The target was a helix-turn-helix family protein from Clostridium.

Target sequence: MNLQEMIKRKRLTNYKVAKQAEIGQATISELVSGKRKEPRYSTAKKIAKVLGVEVEEIYKAVQEE

Starting nanobody (both chains numbered sequentially): QVKLQQSGGGLVQPGGSLRLSCAASESIESVIFLGWYRQAPGNQRELVATIFKRGFILYADSVKGRFTISRDNAKNTVYLQMNNLEPGDTAVYYCNLLKSIRGGATERYWGQGTQVTVSS

The predicted pose of the binder on its target:
């Protein structure tokens, strides 16, 4: 499951995830599109908390196409 | 079912070192990721280090530069070398792995846990 699918399954939008995680909209866009595949640990942890998943699931999801 | 048998751990003085081992009952070569979490009393379980199938290695900020994760596929074993230990590293350490199963699903397996205590 890629990051876009994970966000949609949680019934969130990219915009809402970025706002709730307190990260930039460009950051979430790059992770979802696959332009960035290795987010900083602090960024991944914030996204994981918003999505209610373990941090490794974020790294797995951003590396899937 | 994958069984994860942990060994190592114990009591060590600040600045000391320990090496944790975790042996899997089957091949670890194709797992999605494997690594270590820890949990101190009263705290949430937190990631320590993870190796992904493609070789990317992730460390929590609090341990980066002090801990080293490695694996030996021939022995189906993952290791955590812990150097310059601090009292804040005191916790129960759990190895874990995620594998693919039939139908595109995944399963996550956990070791039994081992206590690491850093105290003078």
């Amino acid at each position: 499951m890629n990051l876009q699918e994970m966000i949609k399954r949680k019934r969130l939008t990219n915009y809402k995830v970025a706002k709730q995680a307190e990260i930039g909209q460009a950051t979430i866009s790059e992770l979802v599109s696959g332009k960035r595949k290795e987010p900083r640990y602090s960024t991944a942890k914030k996204i994981a908390k918003v999505l209610g998943v373990e941090v490794e699931e974020i790294y797995k999801a951003v590396q899937e196409e | 079912q994958v069984k994860l048998q942990q060994s190592g751990g114990g009591l060590v003085q600040p600045g000391g070192s320990l090496r944790l081992s975790c042996a899997a009952s089957e091949s670890i070569e194709s797992v999605i990721f494997l690594g270590w979490y820890r949990q101190a009393p009263g705290n949430q379980r937190e990631l320590v280090a993870t190796i992904f199938k493609r070789g990317f290695i992730l460390y929590a900020d609090s341990v980066k530069g002090r801990f080293t994760i490695s694996r030996d596929n021939a022995k189906n074993t993952v290791y955590l070398q812990m150097n310059n230990l601090e009292p804040g590293d005191t916790a129960v350490y759990y190895c874990n792995l995620l594998k693919s199963i039939r139908g595109g699903a995944t399963e996550r397996y956990w070791g039994q846990g081992t206590q690491v205590t850093v105290s003078s």

The structures and binding outcomes described here were all computed, not measured.

The first step mutated the binder's phenylalanine 56 to tyrosine in CDR2, and asparagine 96 to aspartate and arginine 108 to serine in CDR3. The predicted result was weaker binding. Neither the start nor the variant had a reliable placement on the target, so contacts could not explain the difference, and the start remained the working design.

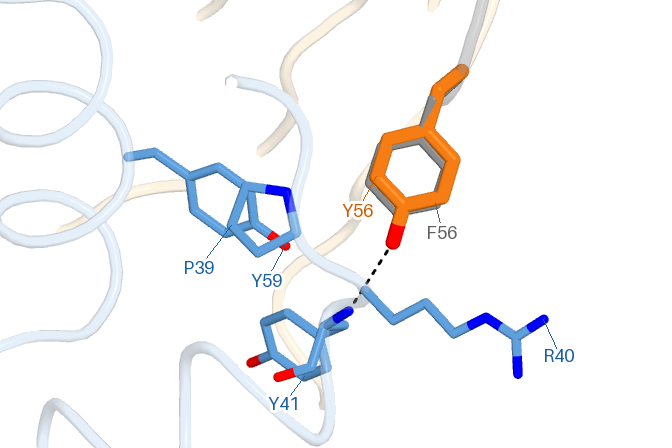
Phenylalanine 56 to tyrosine, with the old binder overlaid on the new pose near target Arg40, Tyr41 and Tyr59 (old side chain gray, new one orange, target residues blue). In every panel, a dashed line is a polar contact in that particular model; a bond that most other predictions lack is treated as absent in the text.

Next came leucine 58 to isoleucine in CDR2 and threonine 106 to glutamate in CDR3, after which predicted affinity improved. A defined pose emerged, with Ile58 resting against target Tyr59 and Glu106 forming a salt bridge to target Lys60. A branched hydrocarbon suits an aromatic ring and a carboxylate suits a lysine, so either could have helped. Both entered the working design.

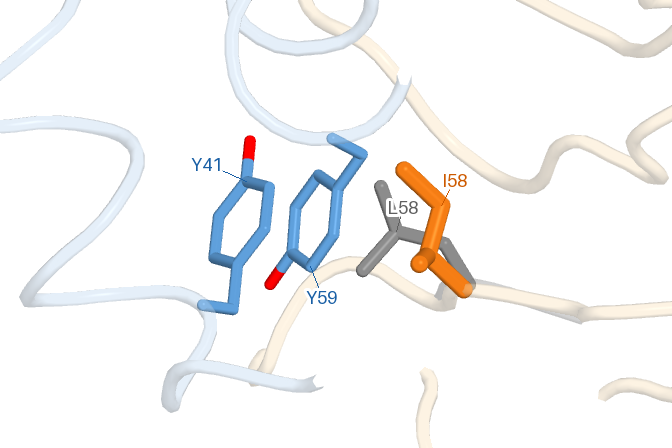
Leucine 58 to isoleucine, with target Tyr41 and Tyr59.

The modelled outcome of phenylalanine 52 to leucine in CDR2, with arginine 108 to asparagine, was a large loss of binding. Phe52 had lain across target Glu56, Tyr59 and Lys60, while Arg108 had paired with target Glu56. With both the ring and the charge gone, the pose became uncertain, and the pair was dropped.

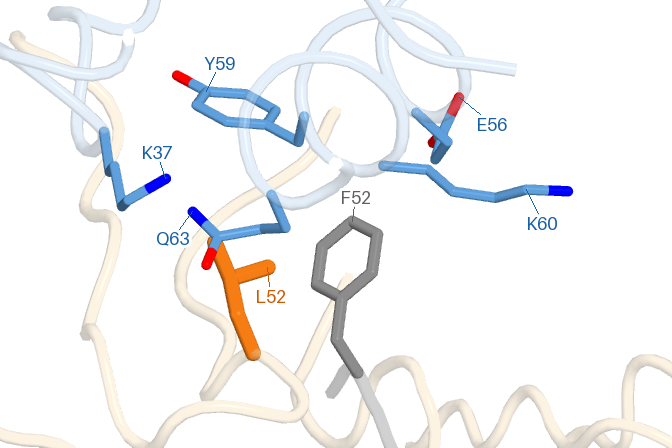
Phenylalanine 52 to leucine, with target Glu56, Tyr59 and Lys60.

Introducing phenylalanine 33 to leucine in CDR1, with glutamate 106 to serine, lowered predicted affinity. Leu33 still leaned on target Glu56, but the short, neutral Ser106 only grazed target Lys60, losing the salt bridge. Binder Phe52 also left target Glu56. A new ion pair between binder Arg108 and target Glu57 apparently did not compensate, and the working design stood.

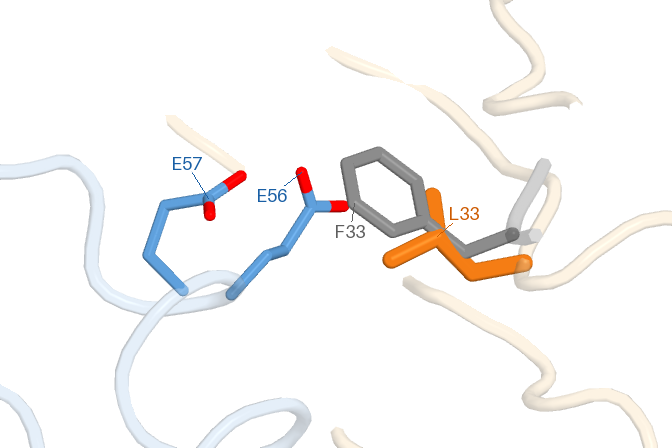
Phenylalanine 33 to leucine, with target Glu56 and Glu57.

When the binder took on phenylalanine 33 to tyrosine and arginine 108 to phenylalanine, computed binding fell sharply. Both original residues had met target Glu56, one by packing and the other by charge, and the variant had no dependable pose. Phenylalanine cannot form a salt bridge, though this step alone could not separate the mutations. Neither was kept.

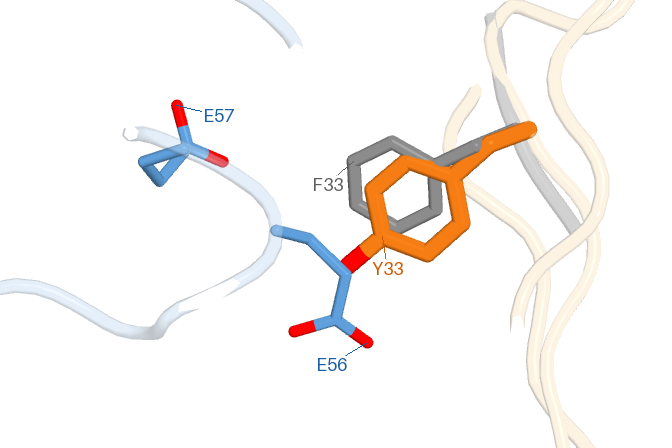
Phenylalanine 33 to tyrosine, overlaid on the earlier design's pose with target Glu56 and Glu57.

Expected affinity after asparagine 96 to isoleucine was reduced. Asn96 had only brushed target Glu56, yet without it the binder could not be placed reliably. So light a contact explained little, although a hydrophobic group may be a poor neighbour for a carboxylate. Asparagine stayed.

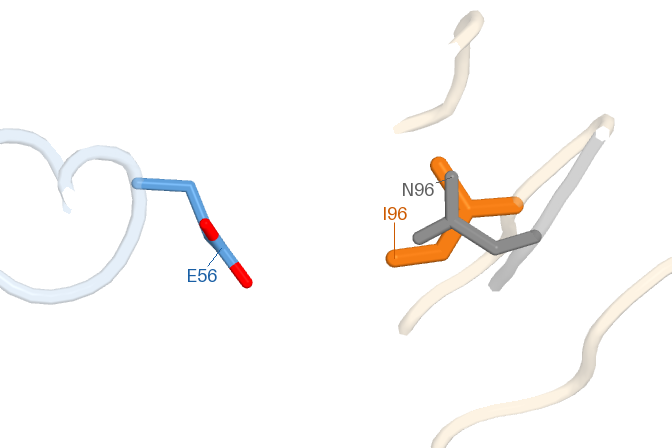
Asparagine 96 to isoleucine, with target Glu56.

The outcome of isoleucine 58 to serine was a steep predicted loss of binding. Ile58 had sat against target Tyr59, and the serine variant had no settled pose. A small polar side chain probably could not cover that ring, so isoleucine was retained.

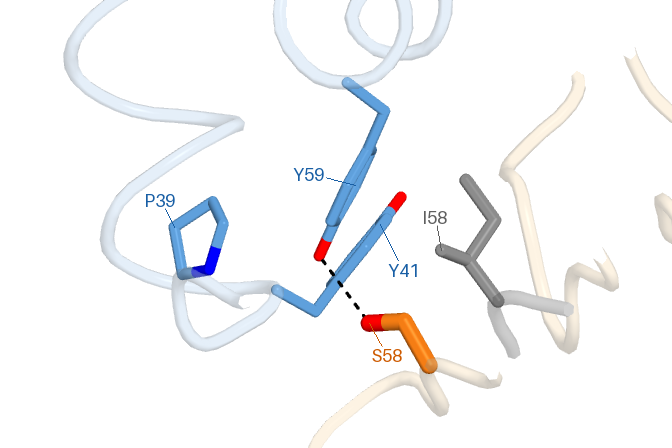
Isoleucine 58 to serine, with target Pro39, Tyr41 and Tyr59.

Introducing phenylalanine 52 to leucine, phenylalanine 56 to tyrosine and arginine 108 to glycine greatly lowered modelled affinity. The two binder rings had shared target Tyr59, with Phe56 also reaching target Glu38, and Arg108 had supplied the salt bridge to target Glu56. No trustworthy pose remained and no single mutation could be blamed. All were discarded.

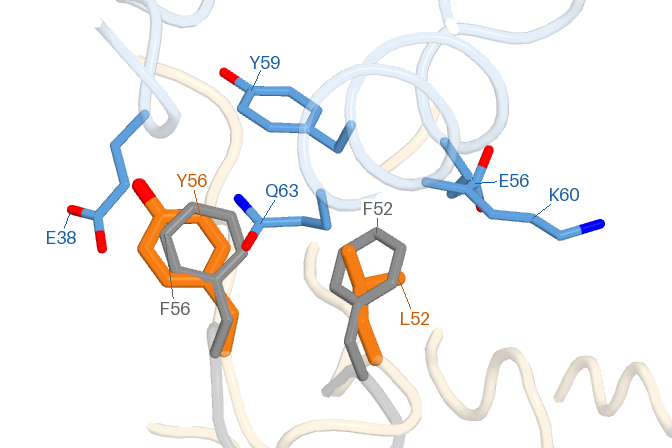
Phenylalanine 52 to leucine and phenylalanine 56 to tyrosine, overlaid on the earlier design's pose with target Glu38, Glu56, Tyr59 and Lys60.

With phenylalanine 33 to tyrosine alone, the predicted result was better binding. The ring kept its place on target Glu56 and now also lay against and hydrogen bonded to target Glu57, presumably through the added hydroxyl. Tyr33 joined the working design. This also pointed to arginine 108 to phenylalanine as the cause of the earlier loss when the two were combined.

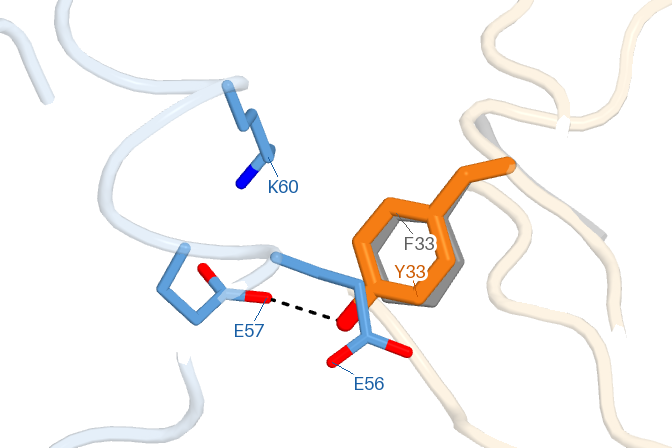
Phenylalanine 33 to tyrosine, with target Glu56, Glu57 and Lys60.

Computed affinity after arginine 54 to lysine and phenylalanine 56 to leucine, both in CDR2, improved. Arg54 had made no lasting contact, whereas Lys54 just reached target Gln63. Leu56 preserved the packing on target Glu38 and Tyr59, suggesting that a ring was unnecessary there. Binder Thr50 lost its hydrogen bond to target Glu56, so the contacts did not readily explain the gain. Both mutations were carried forward.

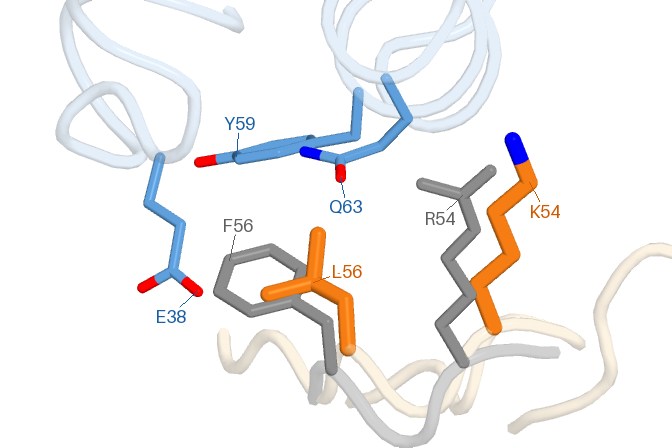
Phenylalanine 56 to leucine and arginine 54 to lysine, with target Glu38, Tyr59 and Gln63.

The predicted outcome of isoleucine 32 to proline in CDR1 was a large loss of binding. Ile32 had rested on target Lys60, while Pro32 made no consistent contact. Losing that packing, or constraining the loop's backbone, may have been costly in this sequence context. The working design was unchanged.

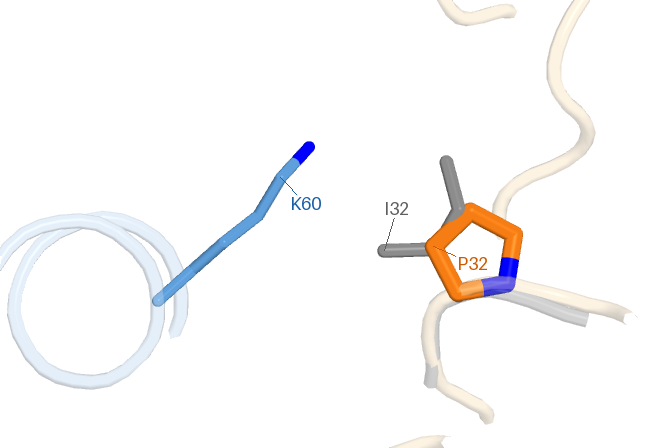
Isoleucine 32 to proline, with target Lys60.

Introducing alanine 105 to glycine in CDR3 left predicted affinity about the same. Neither residue engaged the target steadily, so removing the methyl group seemed to matter little. The mutation was not adopted at this step.

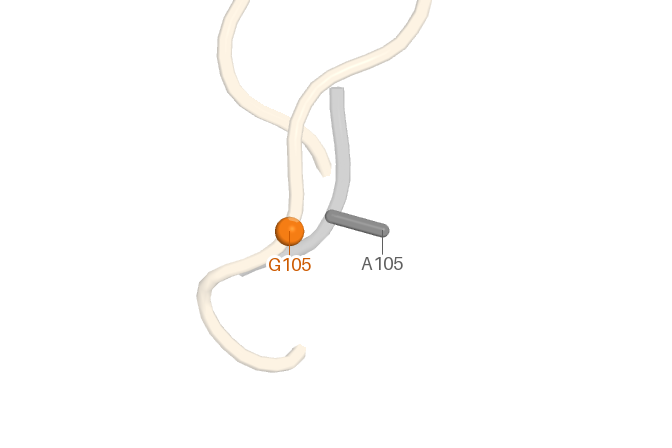
Alanine 105 to glycine, with no target residue close enough to draw.

When the binder took on tyrosine 33 to tryptophan and phenylalanine 52 to histidine, modelled binding became much weaker. The hydrogen bond from Tyr33 to target Glu57 and the packing of Phe52 across target Glu56, Tyr59 and Lys60 gave way to an uncertain pose. Both replacements were aromatic, so size and polarity probably mattered at one or both sites. Neither was kept.

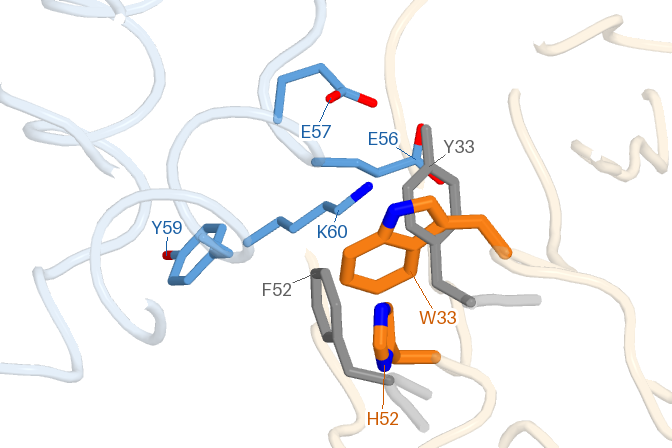
Tyrosine 33 to tryptophan and phenylalanine 52 to histidine, with target Glu56, Glu57, Tyr59 and Lys60.

Predicted affinity after tyrosine 33 to leucine and phenylalanine 52 to leucine was greatly reduced. Leu33 stayed on target Glu56 but could not hydrogen bond to Glu57, and Leu52 held only target Tyr59. In the framework, binder Tyr37 lost its hydrogen bond to target Glu54, and binder Leu47 left target Tyr41 and Glu56. Binder Leu98 gained packing on target Lys60, but binder Glu106 came near the like-charged target Glu64. The smaller side chains seemed unable to support the wider interface, and both rings stayed.

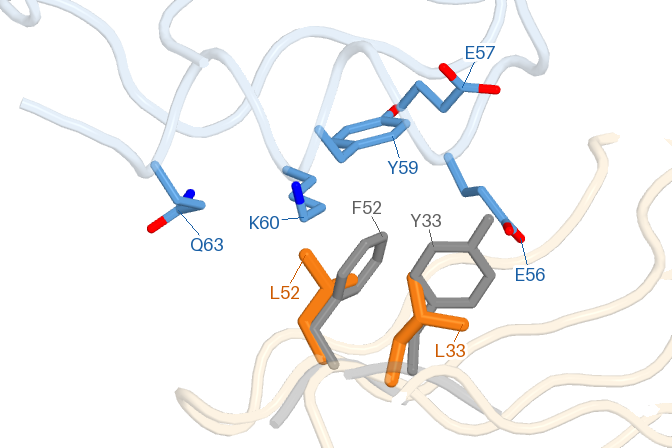
Phenylalanine 52 to leucine and tyrosine 33 to leucine, with target Glu56, Glu57, Tyr59 and Lys60.

The computed outcome of tyrosine 33 to serine, with leucine 98 to phenylalanine in CDR3, was a severe loss of binding. Ser33 hardly reached target Glu56 and lost the hydrogen bond to Glu57, suggesting that a hydroxyl needed the ring's reach. Phe98 packed against target Lys60, which Leu98 had only skimmed, and binder Arg108 gained packing on target Glu56. However, binder Leu47 and Thr50 left that glutamate, and binder Tyr37 lost its bond to target Glu54. The pair was dropped.

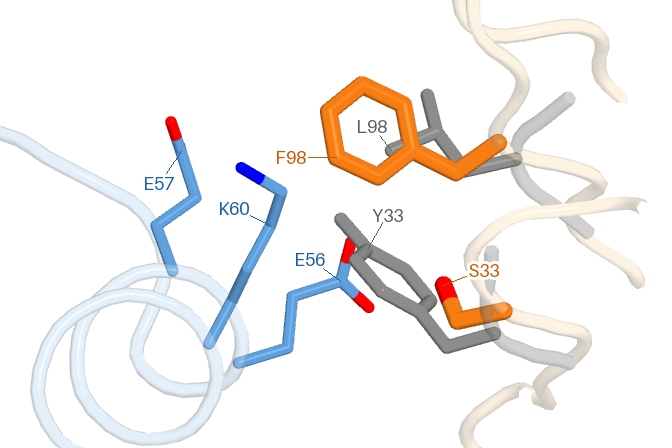
Tyrosine 33 to serine and leucine 98 to phenylalanine, with target Glu56, Glu57 and Lys60.

Introducing isoleucine 32 to proline, leucine 98 to lysine and alanine 105 to glycine raised predicted affinity. Where Leu98 had only skimmed target Glu57 and Lys60, Lys98 formed a salt bridge to Glu57. Pro32 touched target Lys60 more lightly than isoleucine had, and Gly105 stayed clear of the target. Binder Tyr33 gained packing on target Glu57 and Lys60, and binder Lys54 hydrogen bonded to the backbone of target Gln63. Binder Tyr37 lost its bond to target Glu54, and binder Leu47 left target Val55.

Since the proline alone had hurt and the glycine alone had been neutral, the lysine was the likeliest source of the gain, though it was never tested alone. All three entered the working design.

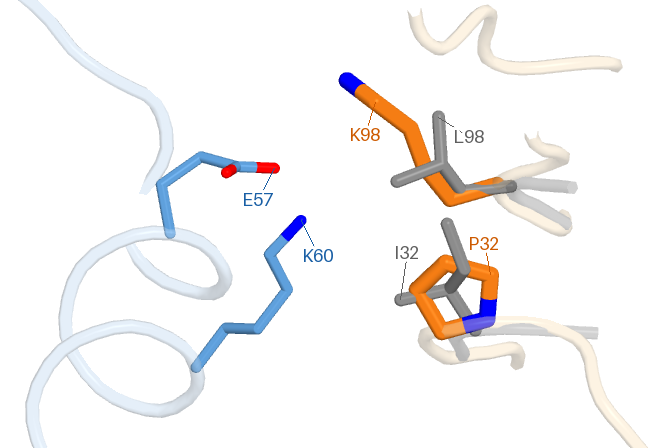
Leucine 98 to lysine and isoleucine 32 to proline, with target Glu57 and Lys60.

When the binder took on isoleucine 58 to valine, asparagine 96 to serine and arginine 108 to asparagine, predicted binding dropped heavily. The mutations shortened the side chain on target Tyr59 and altered both the light touch and the salt bridge at target Glu56. The pose was no longer reliable, perhaps because of the missing charge, and none was kept.

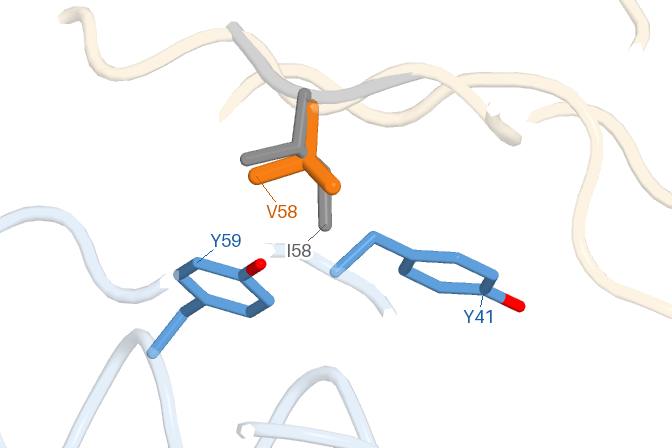
Isoleucine 58 to valine, overlaid on the earlier design's pose with target Tyr41 and Tyr59.

Modelled affinity after tyrosine 33 to glutamine, isoleucine 57 to valine in CDR2 and isoleucine 58 to tyrosine was far lower. Tyr33 had spanned target Glu56, Glu57 and Lys60, Ile57 had grazed target Glu38, and Ile58 had met target Tyr59. The variant had no dependable placement, possibly because glutamine lacked the flat ring or tyrosine was too bulky at 58. The working design stood.

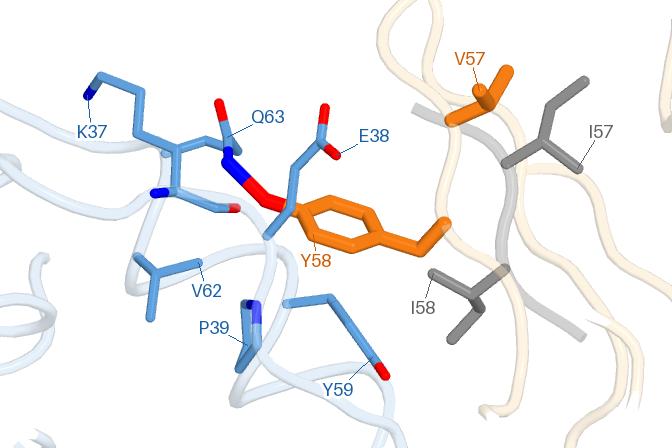
Isoleucine 58 to tyrosine and isoleucine 57 to valine, with target Glu38, Pro39 and Tyr59.

The expected outcome of phenylalanine 52 to tyrosine and isoleucine 57 to threonine was a large loss of binding. Both added a hydroxyl, one where Phe52 lay on target Glu56, Tyr59 and Lys60, the other where Ile57 brushed target Glu38. The pose became uncertain. Burying a polar group at 52 may have been costly, but this was not isolated, and neither mutation was adopted.

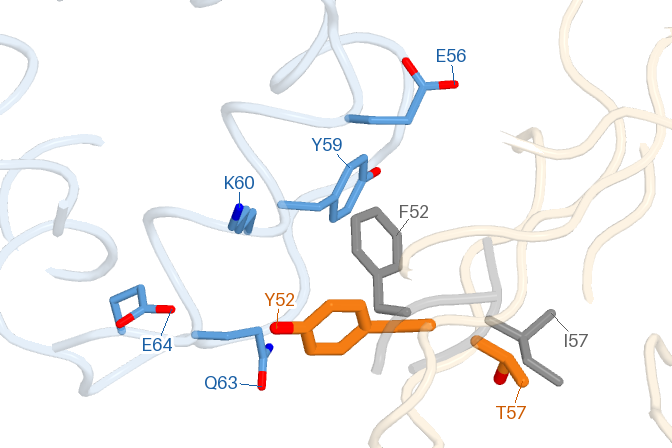
Phenylalanine 52 to tyrosine and isoleucine 57 to threonine, with target Glu56, Tyr59, Lys60 and Gln63.

The best design overall carried Pro32, Tyr33, Lys54, Leu56, Ile58, Lys98, Gly105 and Glu106. It was predicted to bind far better than the start, with a confidently modelled interface.

Final sequence: QVKLQQSGGGLVQPGGSLRLSCAASESIESVPYLGWYRQAPGNQRELVATIFKKGLIIYADSVKGRFTISRDNAKNTVYLQMNNLEPGDTAVYYCNLKKSIRGGGEERYWGQGTQVTVSS

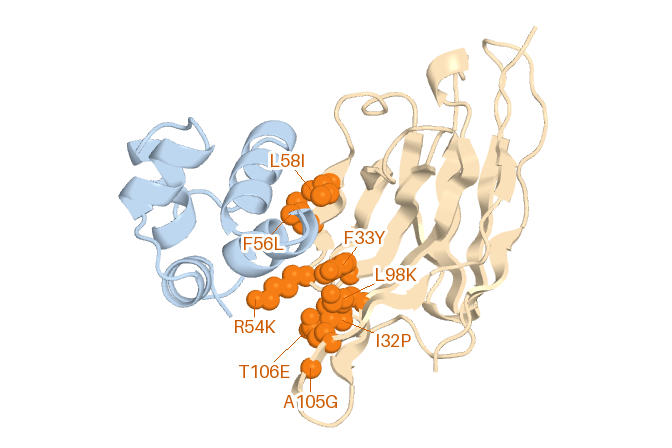
The whole final complex, with the target pale blue, the binder pale orange and side chains that differ from the start as orange spheres.

The predictions favored a binder that matched the charges on the target helix bearing Glu56, Glu57, Tyr59 and Lys60. Binder Arg108 paired with target Glu56, binder Lys98 with target Glu57, and binder Glu106 with target Lys60, although Glu106 also sat near the like-charged target Glu57. Among these charges, the favored packing came from a tyrosine at binder position 33, which also hydrogen bonded to target Glu57, and a phenylalanine at 52.

Target Tyr59 favored hydrophobic company from binder Phe52, Leu56 and Ile58, while binder Lys54 reached the backbone of target Gln63. Binder Tyr37, Leu47 and Thr50 surrounded target Glu56, and binder Leu47, Ala60 and Asp61 met target Tyr41, but none of these was varied.

The predictions disfavored serine at binder position 58, isoleucine at 96, and proline at 32 on its own. Every variant that replaced Phe52, Arg108 or an established Tyr33 also fared worse, though always alongside other mutations.